The target is a family M41 peptidase from Streptomyces, possibly a single domain of the protein.

Target sequence: MSLRSTAEHEAAHAVVARHYRVPVHEVWVDPRTLAGRTECAKTSLQQTAVILAAGDLWCRELSALPYEDRACSDLRRFERDHGFQQLWHVEREARRILTQHREAVLGFAARLVREQHIVLTRSRAA

Starting nanobody, numbered sequentially like the target: QVQLVESGGALVQPGGSLRLSCAASGFSLSGYNVRWYRQAPGKEREWVAGMTKIDGSTSYEDSVKGRFTISRDDARNTVYLQMNSLKPEDTAVYYCNVFIGRQYWGQGTQVTVSS

A model of the two together, with the target as the first chain:
Amino acid sequence: MSLRSTAEHEAAHAVVARHYRVPVHEVWVDPRTLAGRTECAKTSLQQTAVILAAGDLWCRELSALPYEDRACSDLRRFERDHGFQQLWHVEREARRILTQHREAVLGFAARLVREQHIVLTRSRAA
Amino acid sequence: QVQLVESGGALVQPGGSLRLSCAASGFSLSGYNVRWYRQAPGKEREWVAGMTKIDGSTSYEDSVKGRFTISRDDARNTVYLQMNSLKPEDTAVYYCNVFIGRQYWGQGTQVTVSS
């Protein structure tokens, strides 16, 4: 696991959220622990599932960086909490969106490695 | 039936070159990301290089950048690892890997760099 891999994972969540016009409030990565987070506004159950699937799917299928199965999948946690069963169409949709926006994922991940904590919406400056 | 078979491992001198092959059967290699890993005795398996299916983009572990090159021959359903300027620390069993619903590994090929 590397900081870049964590950053790409979080960037994938953020890019899918923005595809759906779901506001992304903040995104961060921690170079010490290699943890990260993408915080978004609430949206429909289906869009939430696709946003949650994006991180692991990107790292598994769309990145040349090493892939490590995370101990706790974002989508699996969502399915457990809400009774939504994971369907192959959720991953198919995430794959479609991430493929379309590949440059955006890579660009945002690079920014996230540099800045480590990005606050996007609800800024006082806006 | 998904199978990966690595070959091309050998004993070589420091500074030498070697090309590893990973022949795939039971699936089309061009449809999947492919990665090379290596494992030295007593150590954990470590990532070496990867190539994406989508556009052929590559990435390399820092210690091999500029020395190793991953490539693919779709007609032969084979992925390669060209290893130049080999060092003793490159000594390991080398594995290729794909994910198709689960991880698939080959049996590995031994590379030994020694004078």

The structures and effects described here are a model's predictions, plausible but never checked by experiment.

Do Y32H in the binder's CDR1, S59Y in CDR2 and Q103N in CDR3 together strengthen or weaken the complex? They are predicted to weaken it, so the starting design remains the reference, the best design so far. S59 rests against the target's loop residue A64, Q103 only grazes target Y67, and Y32 has no lasting contact. Tyrosine may be awkwardly large beside A64, but the variant cannot be placed reliably on the target, and no single substitution can be blamed.

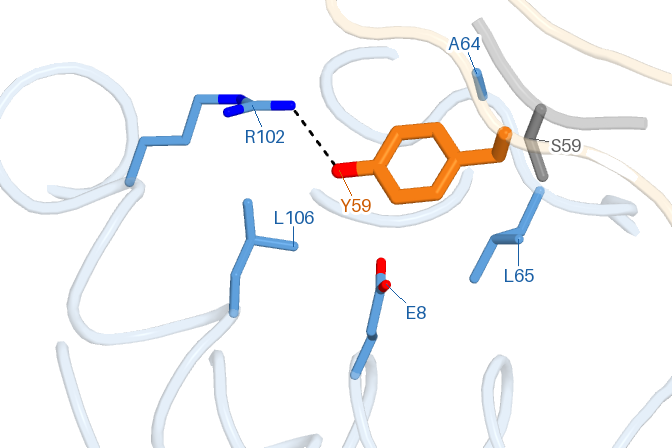
S59Y near target A64, L65 and R102, with the old side chain in gray, the new one in orange and target residues in blue. The close-ups each come from a single predicted structure, whose polar contacts are dashed; some don't hold up in repeat predictions, and the text doesn't count them.

What consequence do N33T in CDR1, S57L in CDR2 and F99W in CDR3 have for binding? Predicted binding becomes stronger, and this variant becomes the reference. T33 keeps asparagine's hydrogen bonds to the backbone of target E61 and S63 and adds a backbone-to-backbone bond with E61. L57 lies against R102 and L106 on a target helix, where serine hardly reached. W99 retains phenylalanine's contacts with target R60 and Y67 and extends to D69. The added nonpolar surface plausibly helps, though the three share the credit.

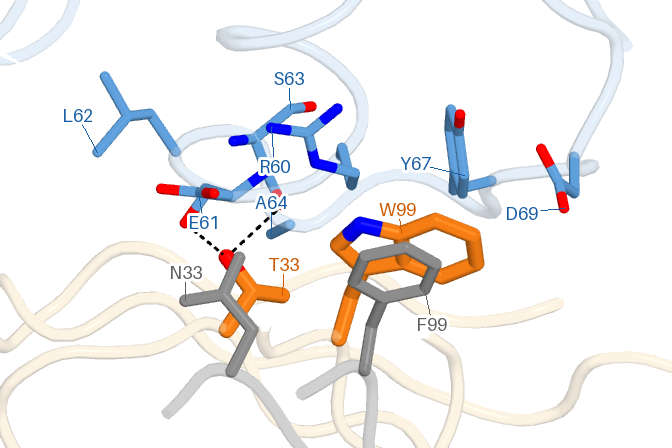
N33T and F99W with target R60, E61, S63, Y67 and D69.

Is there any binding penalty from T33N with W99F? Yes, the model predicts a penalty, and the reference stands. These reversions remove the threonine that bonds to the target's backbone and the ring that reaches target D69, leaving no dependable pose. L57 is still present, so it apparently cannot deliver the earlier gain alone.

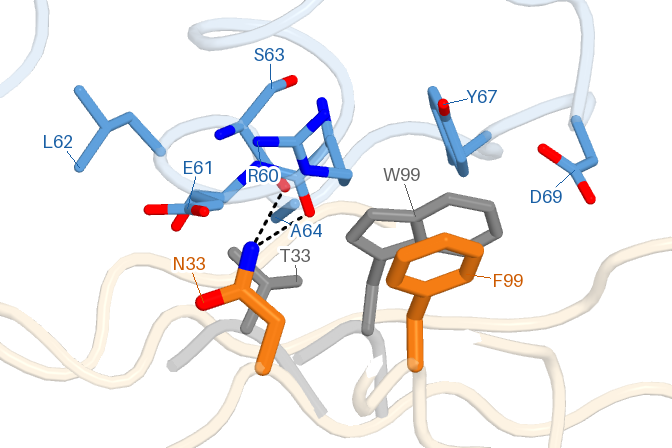
T33N and W99F with target R60, E61, S63, Y67 and D69.

Might the variant with R35D in CDR1 and M51L in CDR2 be expected to bind more poorly? Yes, far poorer binding is expected, and neither is kept. R35 hydrogen-bonds to the backbone of target C59, R60, S63 and L65, where a helix gives way to a loop, and leans on Y67. Arginine suits such a cluster of carbonyl oxygens, whereas aspartate is short, negative and unable to donate those bonds. M51 only brushes target A64, making R35D the likelier cause, although the variant has no trustworthy pose to inspect.

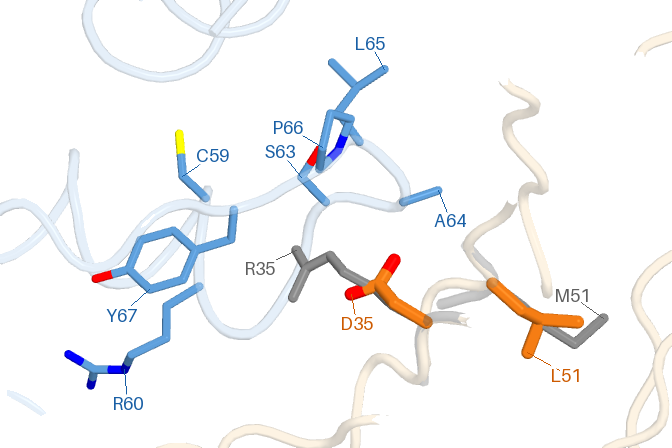
R35D and M51L, laid onto the earlier design's pose, with target C59, R60, S63, A64, L65 and Y67.

Does the variant with T33K and S59D hold onto the target as well as before? No, it is predicted to hold on far less well, and it is dropped. T33 sits close to the target's backbone at E61 and S63, where a long lysine may not fit. S59 touches target A64 and L65, nonpolar neighbours that offer aspartate's charge little. Either could be costly, and the model finds no convincing arrangement of the complex.

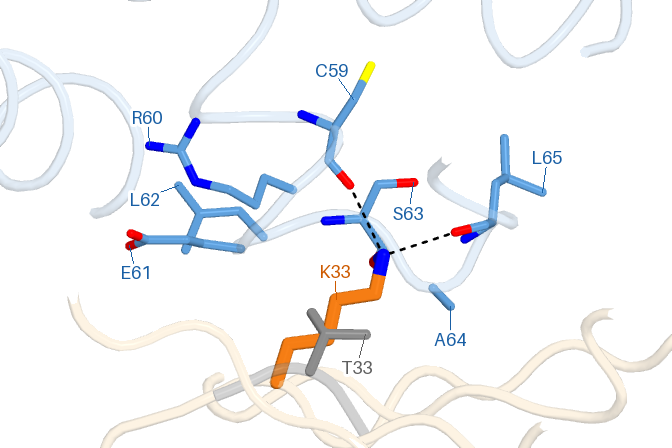
T33K with target R60, E61, L62 and S63.

Is Q103N by itself bad news for binding? No, the prediction is about neutral, and the reference is unchanged. The shorter amide forms a hydrogen bond with target D69, which glutamine only skimmed. Meanwhile, binder W99 loses its contact with D69 and binder I54 its contact with target R102, so gains and losses may cancel.

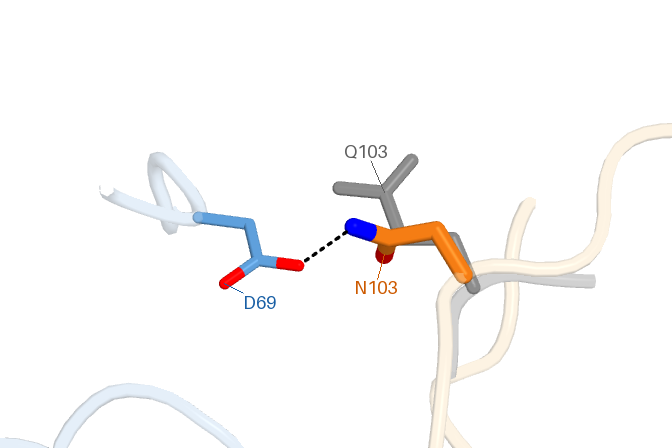
Q103N with target D69.

Do M51I and L57F, both in CDR2, strengthen or weaken the complex? They strengthen it in the model, giving a new reference. I51 grazes target A64 just as methionine did. F57 stays on target R102 but gives up L106, and binder I54 also comes away from R102. An aromatic face can stack favorably on arginine, which may matter here, but the contacts alone do not explain the gain.

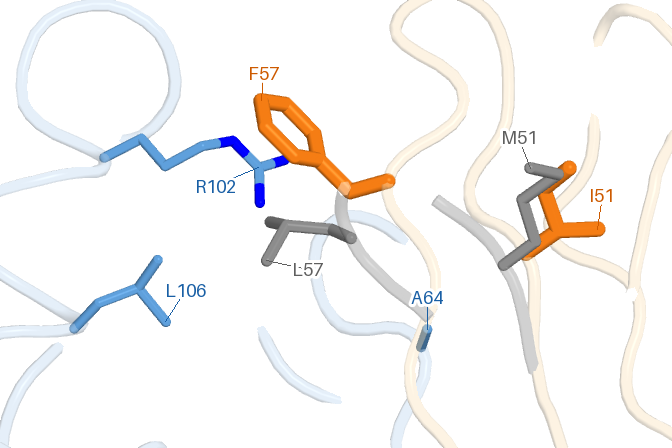
L57F and M51I with target A64, R102 and L106.

What happens to binding with T33N, F57L and Q103N? It is predicted to become much weaker, so the reference holds. The variant replaces both the threonine bonded to target E61 and the ring on target R102, and it no longer docks with any certainty. L57 served in an earlier reference and Q103N was neutral alone, so suspicion falls on T33N, though the combination may matter.

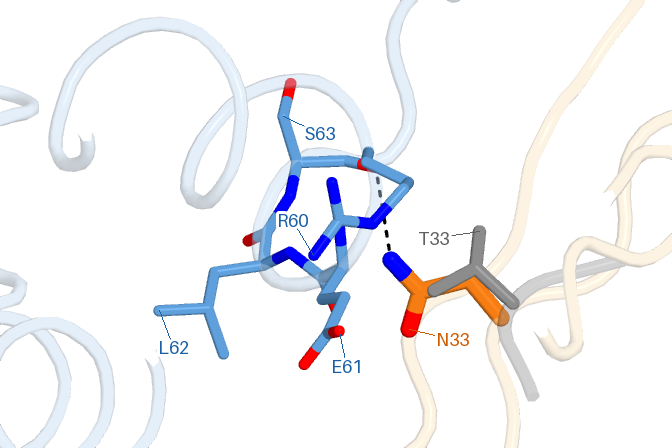
T33N with target R60, E61, L62 and S63.

Does K53F in CDR2 carry a binding penalty? Yes, a penalty is predicted, and the substitution is set aside. K53 lies near the target's R95, so removing its positive charge might seem helpful. Yet F53 finds no steady partner, and the variant does worse even though binder D55 gains a salt bridge with target R102. The contacts do not account for this result.

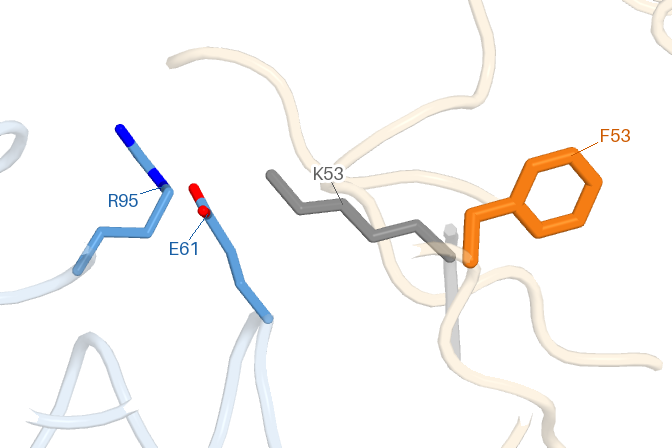
K53F with target E61 and R95.

Should we expect poorer binding from T33D, T58K in CDR2 and W99E? Yes, much poorer binding is expected, and all three are discarded. D33 would bring a negative charge up to target E61, while E99 removes the broad ring lying on target R60 and Y67. T58 had only fleeting contact with target A64. Repulsion and lost packing are reasonable inferences, but the variant has no reliable pose to confirm them.

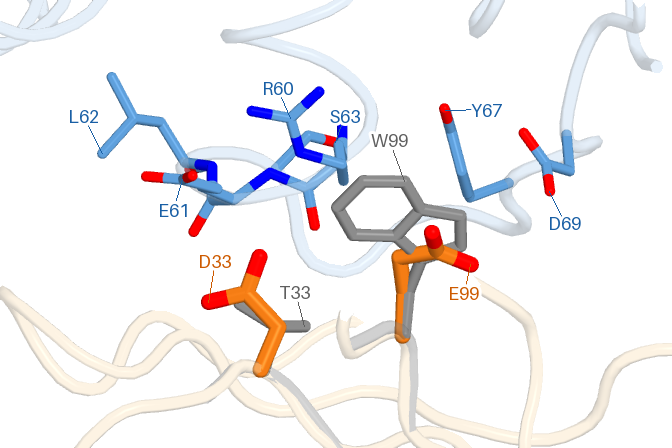
T33D and W99E, laid onto the earlier design's pose, with target R60, E61, Y67 and D69.

With K53F, D55G in CDR2 and Q103N, does the binder hold on as well as before? Yes, and even better by prediction, so all three enter the reference. The like-charge pairing with target R95 disappears, but neither F53 nor G55 makes a steady contact, and N103 only brushes target D69. K53F alone did harm and Q103N alone did little, which points to D55G or to the combination. Glycine may let CDR2 bend more comfortably, something the contacts cannot show.

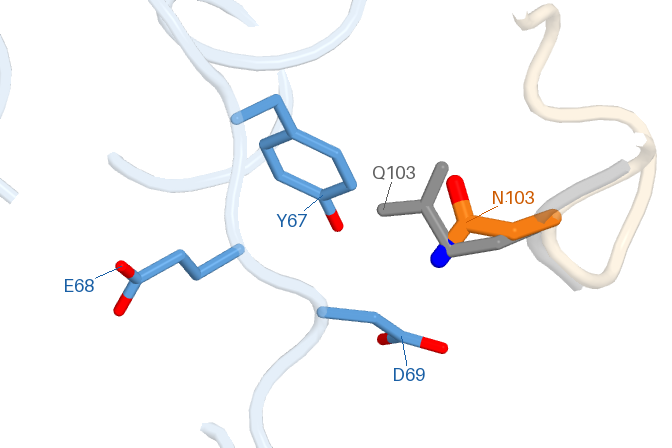
Q103N with target Y67, E68 and D69.

Is G31R in CDR1 bad news for binding? No, it is good news: predicted binding rises, and R31 joins the reference. Neither glycine nor arginine here touches the target consistently, but binder T33 now nestles against target E61. The benefit may be indirect, through the shape of CDR1 or the added positive charge.

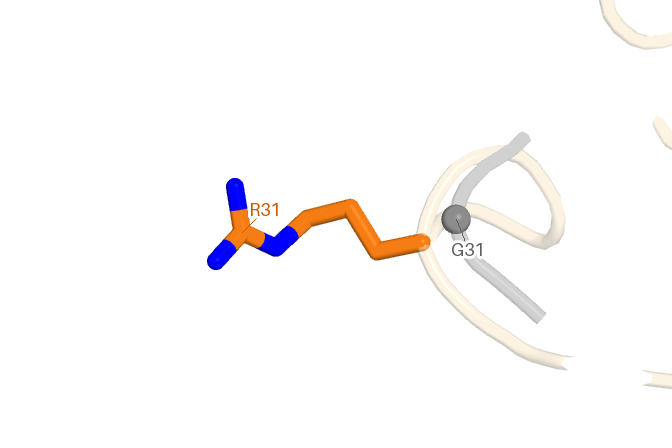
G31R, with no target residue close enough to be drawn.

Does S59Y, together with G101F and R102G in the binder's CDR3, strengthen or weaken the complex? It is predicted to do neither, so the reference stays. Serine touched only target A64, while Y59 spreads over S63, A64 and L65 and hydrogen-bonds to the target's R102, so there is room for tyrosine after all. Binder T33, R35 and the framework residue W47 gain contacts with A64, but R35 leaves target P66 and binder T52 leaves A64. The two CDR3 positions stay out of contact, and the reshuffling brings no clear benefit.

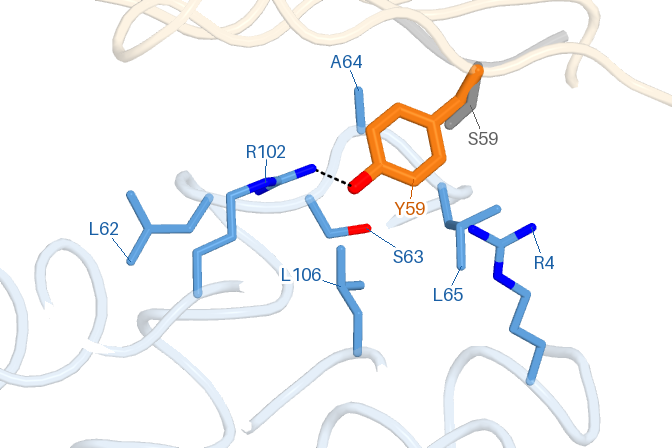
S59Y with target S63, A64, L65 and R102.

What consequence do T33N, F53Y and F57I have? Computed binding becomes far weaker, and none is retained. In the reference, T33 and F53 both now rest on target E61, and F57 covers target R102. The variant alters all three contacts and loses any well-defined pose. Every variant carrying T33N has fared worse, but always alongside other substitutions, and the starting design did dock with N33.

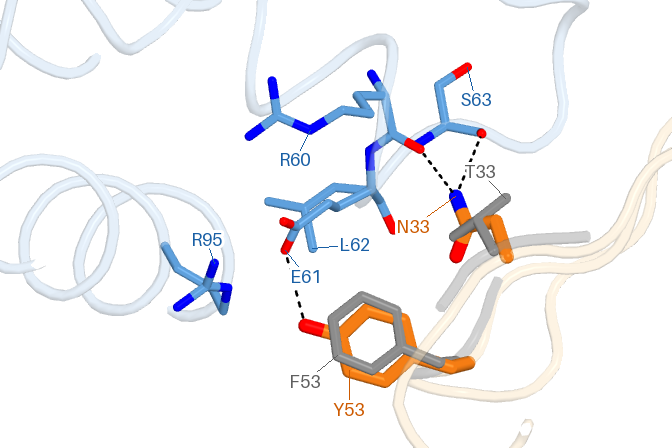
T33N and F53Y with target E61, L62, S63 and R95.

Is there any binding penalty from Y32H, S59R and the binder's R102G? None; the model predicts a bonus, and this variant becomes the reference. R59 keeps serine's contact with target A64, adds L65, hydrogen-bonds to the backbone of S63 and forms a salt bridge with E8, despite the nearby positive charges of target R4 and R102. Binder W47 gains a bond to the A64 backbone, while R35 loses its contacts with S63, P66 and Y67. H32 stays out of contact and G102 barely meets target D69, so R59 is the likeliest contributor, though it is never tested alone.

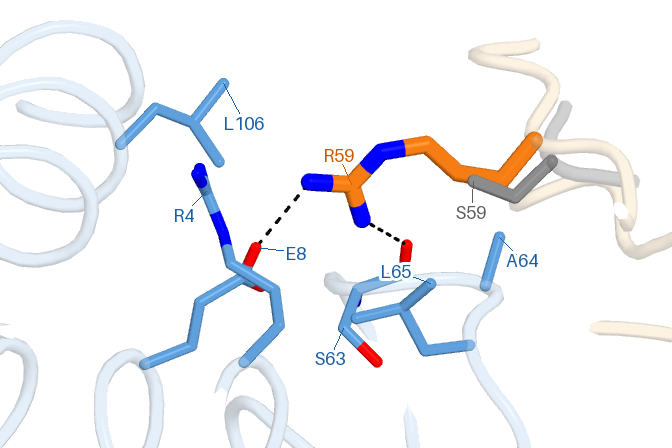
S59R with target R4, E8, S63, A64 and L65.

This last reference is the best design overall, with a confidently modelled interface and far better predicted binding than the start. It carries G31R, Y32H, N33T, M51I, K53F, D55G, S57F, S59R, F99W, R102G and Q103N.

Final sequence: QVQLVESGGALVQPGGSLRLSCAASGFSLSRHTVRWYRQAPGKEREWVAGITFIGGFTRYEDSVKGRFTISRDDARNTVYLQMNSLKPEDTAVYYCNVWIGGNYWGQGTQVTVSS

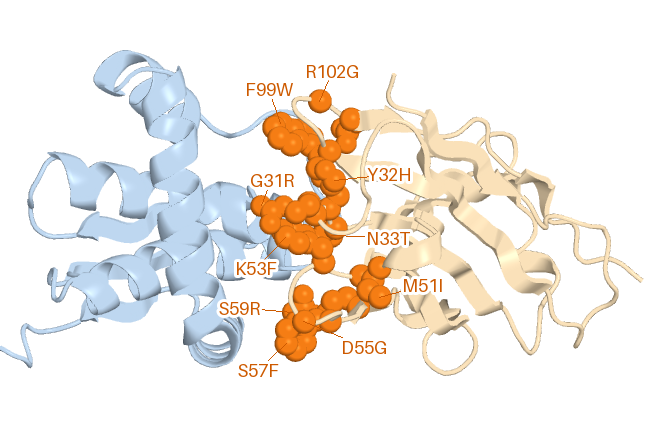
The final complex, with the target in pale blue, the binder in pale orange and the side chains that differ from the start as orange spheres.

What, then, does this target want from a binder? The predictions favor hydrogen-bond donors for the exposed backbone from target C59 to L65: a compact threonine at binder position 33 and arginine at 35. At 59 they favor an arginine long enough to reach target E8. Around these bonds they favor broad rings, with binder W47 on target L65 and P66, W99 on R60 and Y67, and F57 on R102. Binder T52 and I54 cover target L62, and F53 rests on E61, though F53 appears in an improvement only in company with G55. R31 helps without a steady contact of its own.

The predictions disfavor variants with acidic residues at binder positions 33, 35, 59 or 99, with lysine or a return to asparagine at 33, or without the rings at 57 and 99, although all of these come from combined substitutions. They also caution against trusting one attractive contact, since a new hydrogen bond or salt bridge can leave modelled binding unchanged or worse.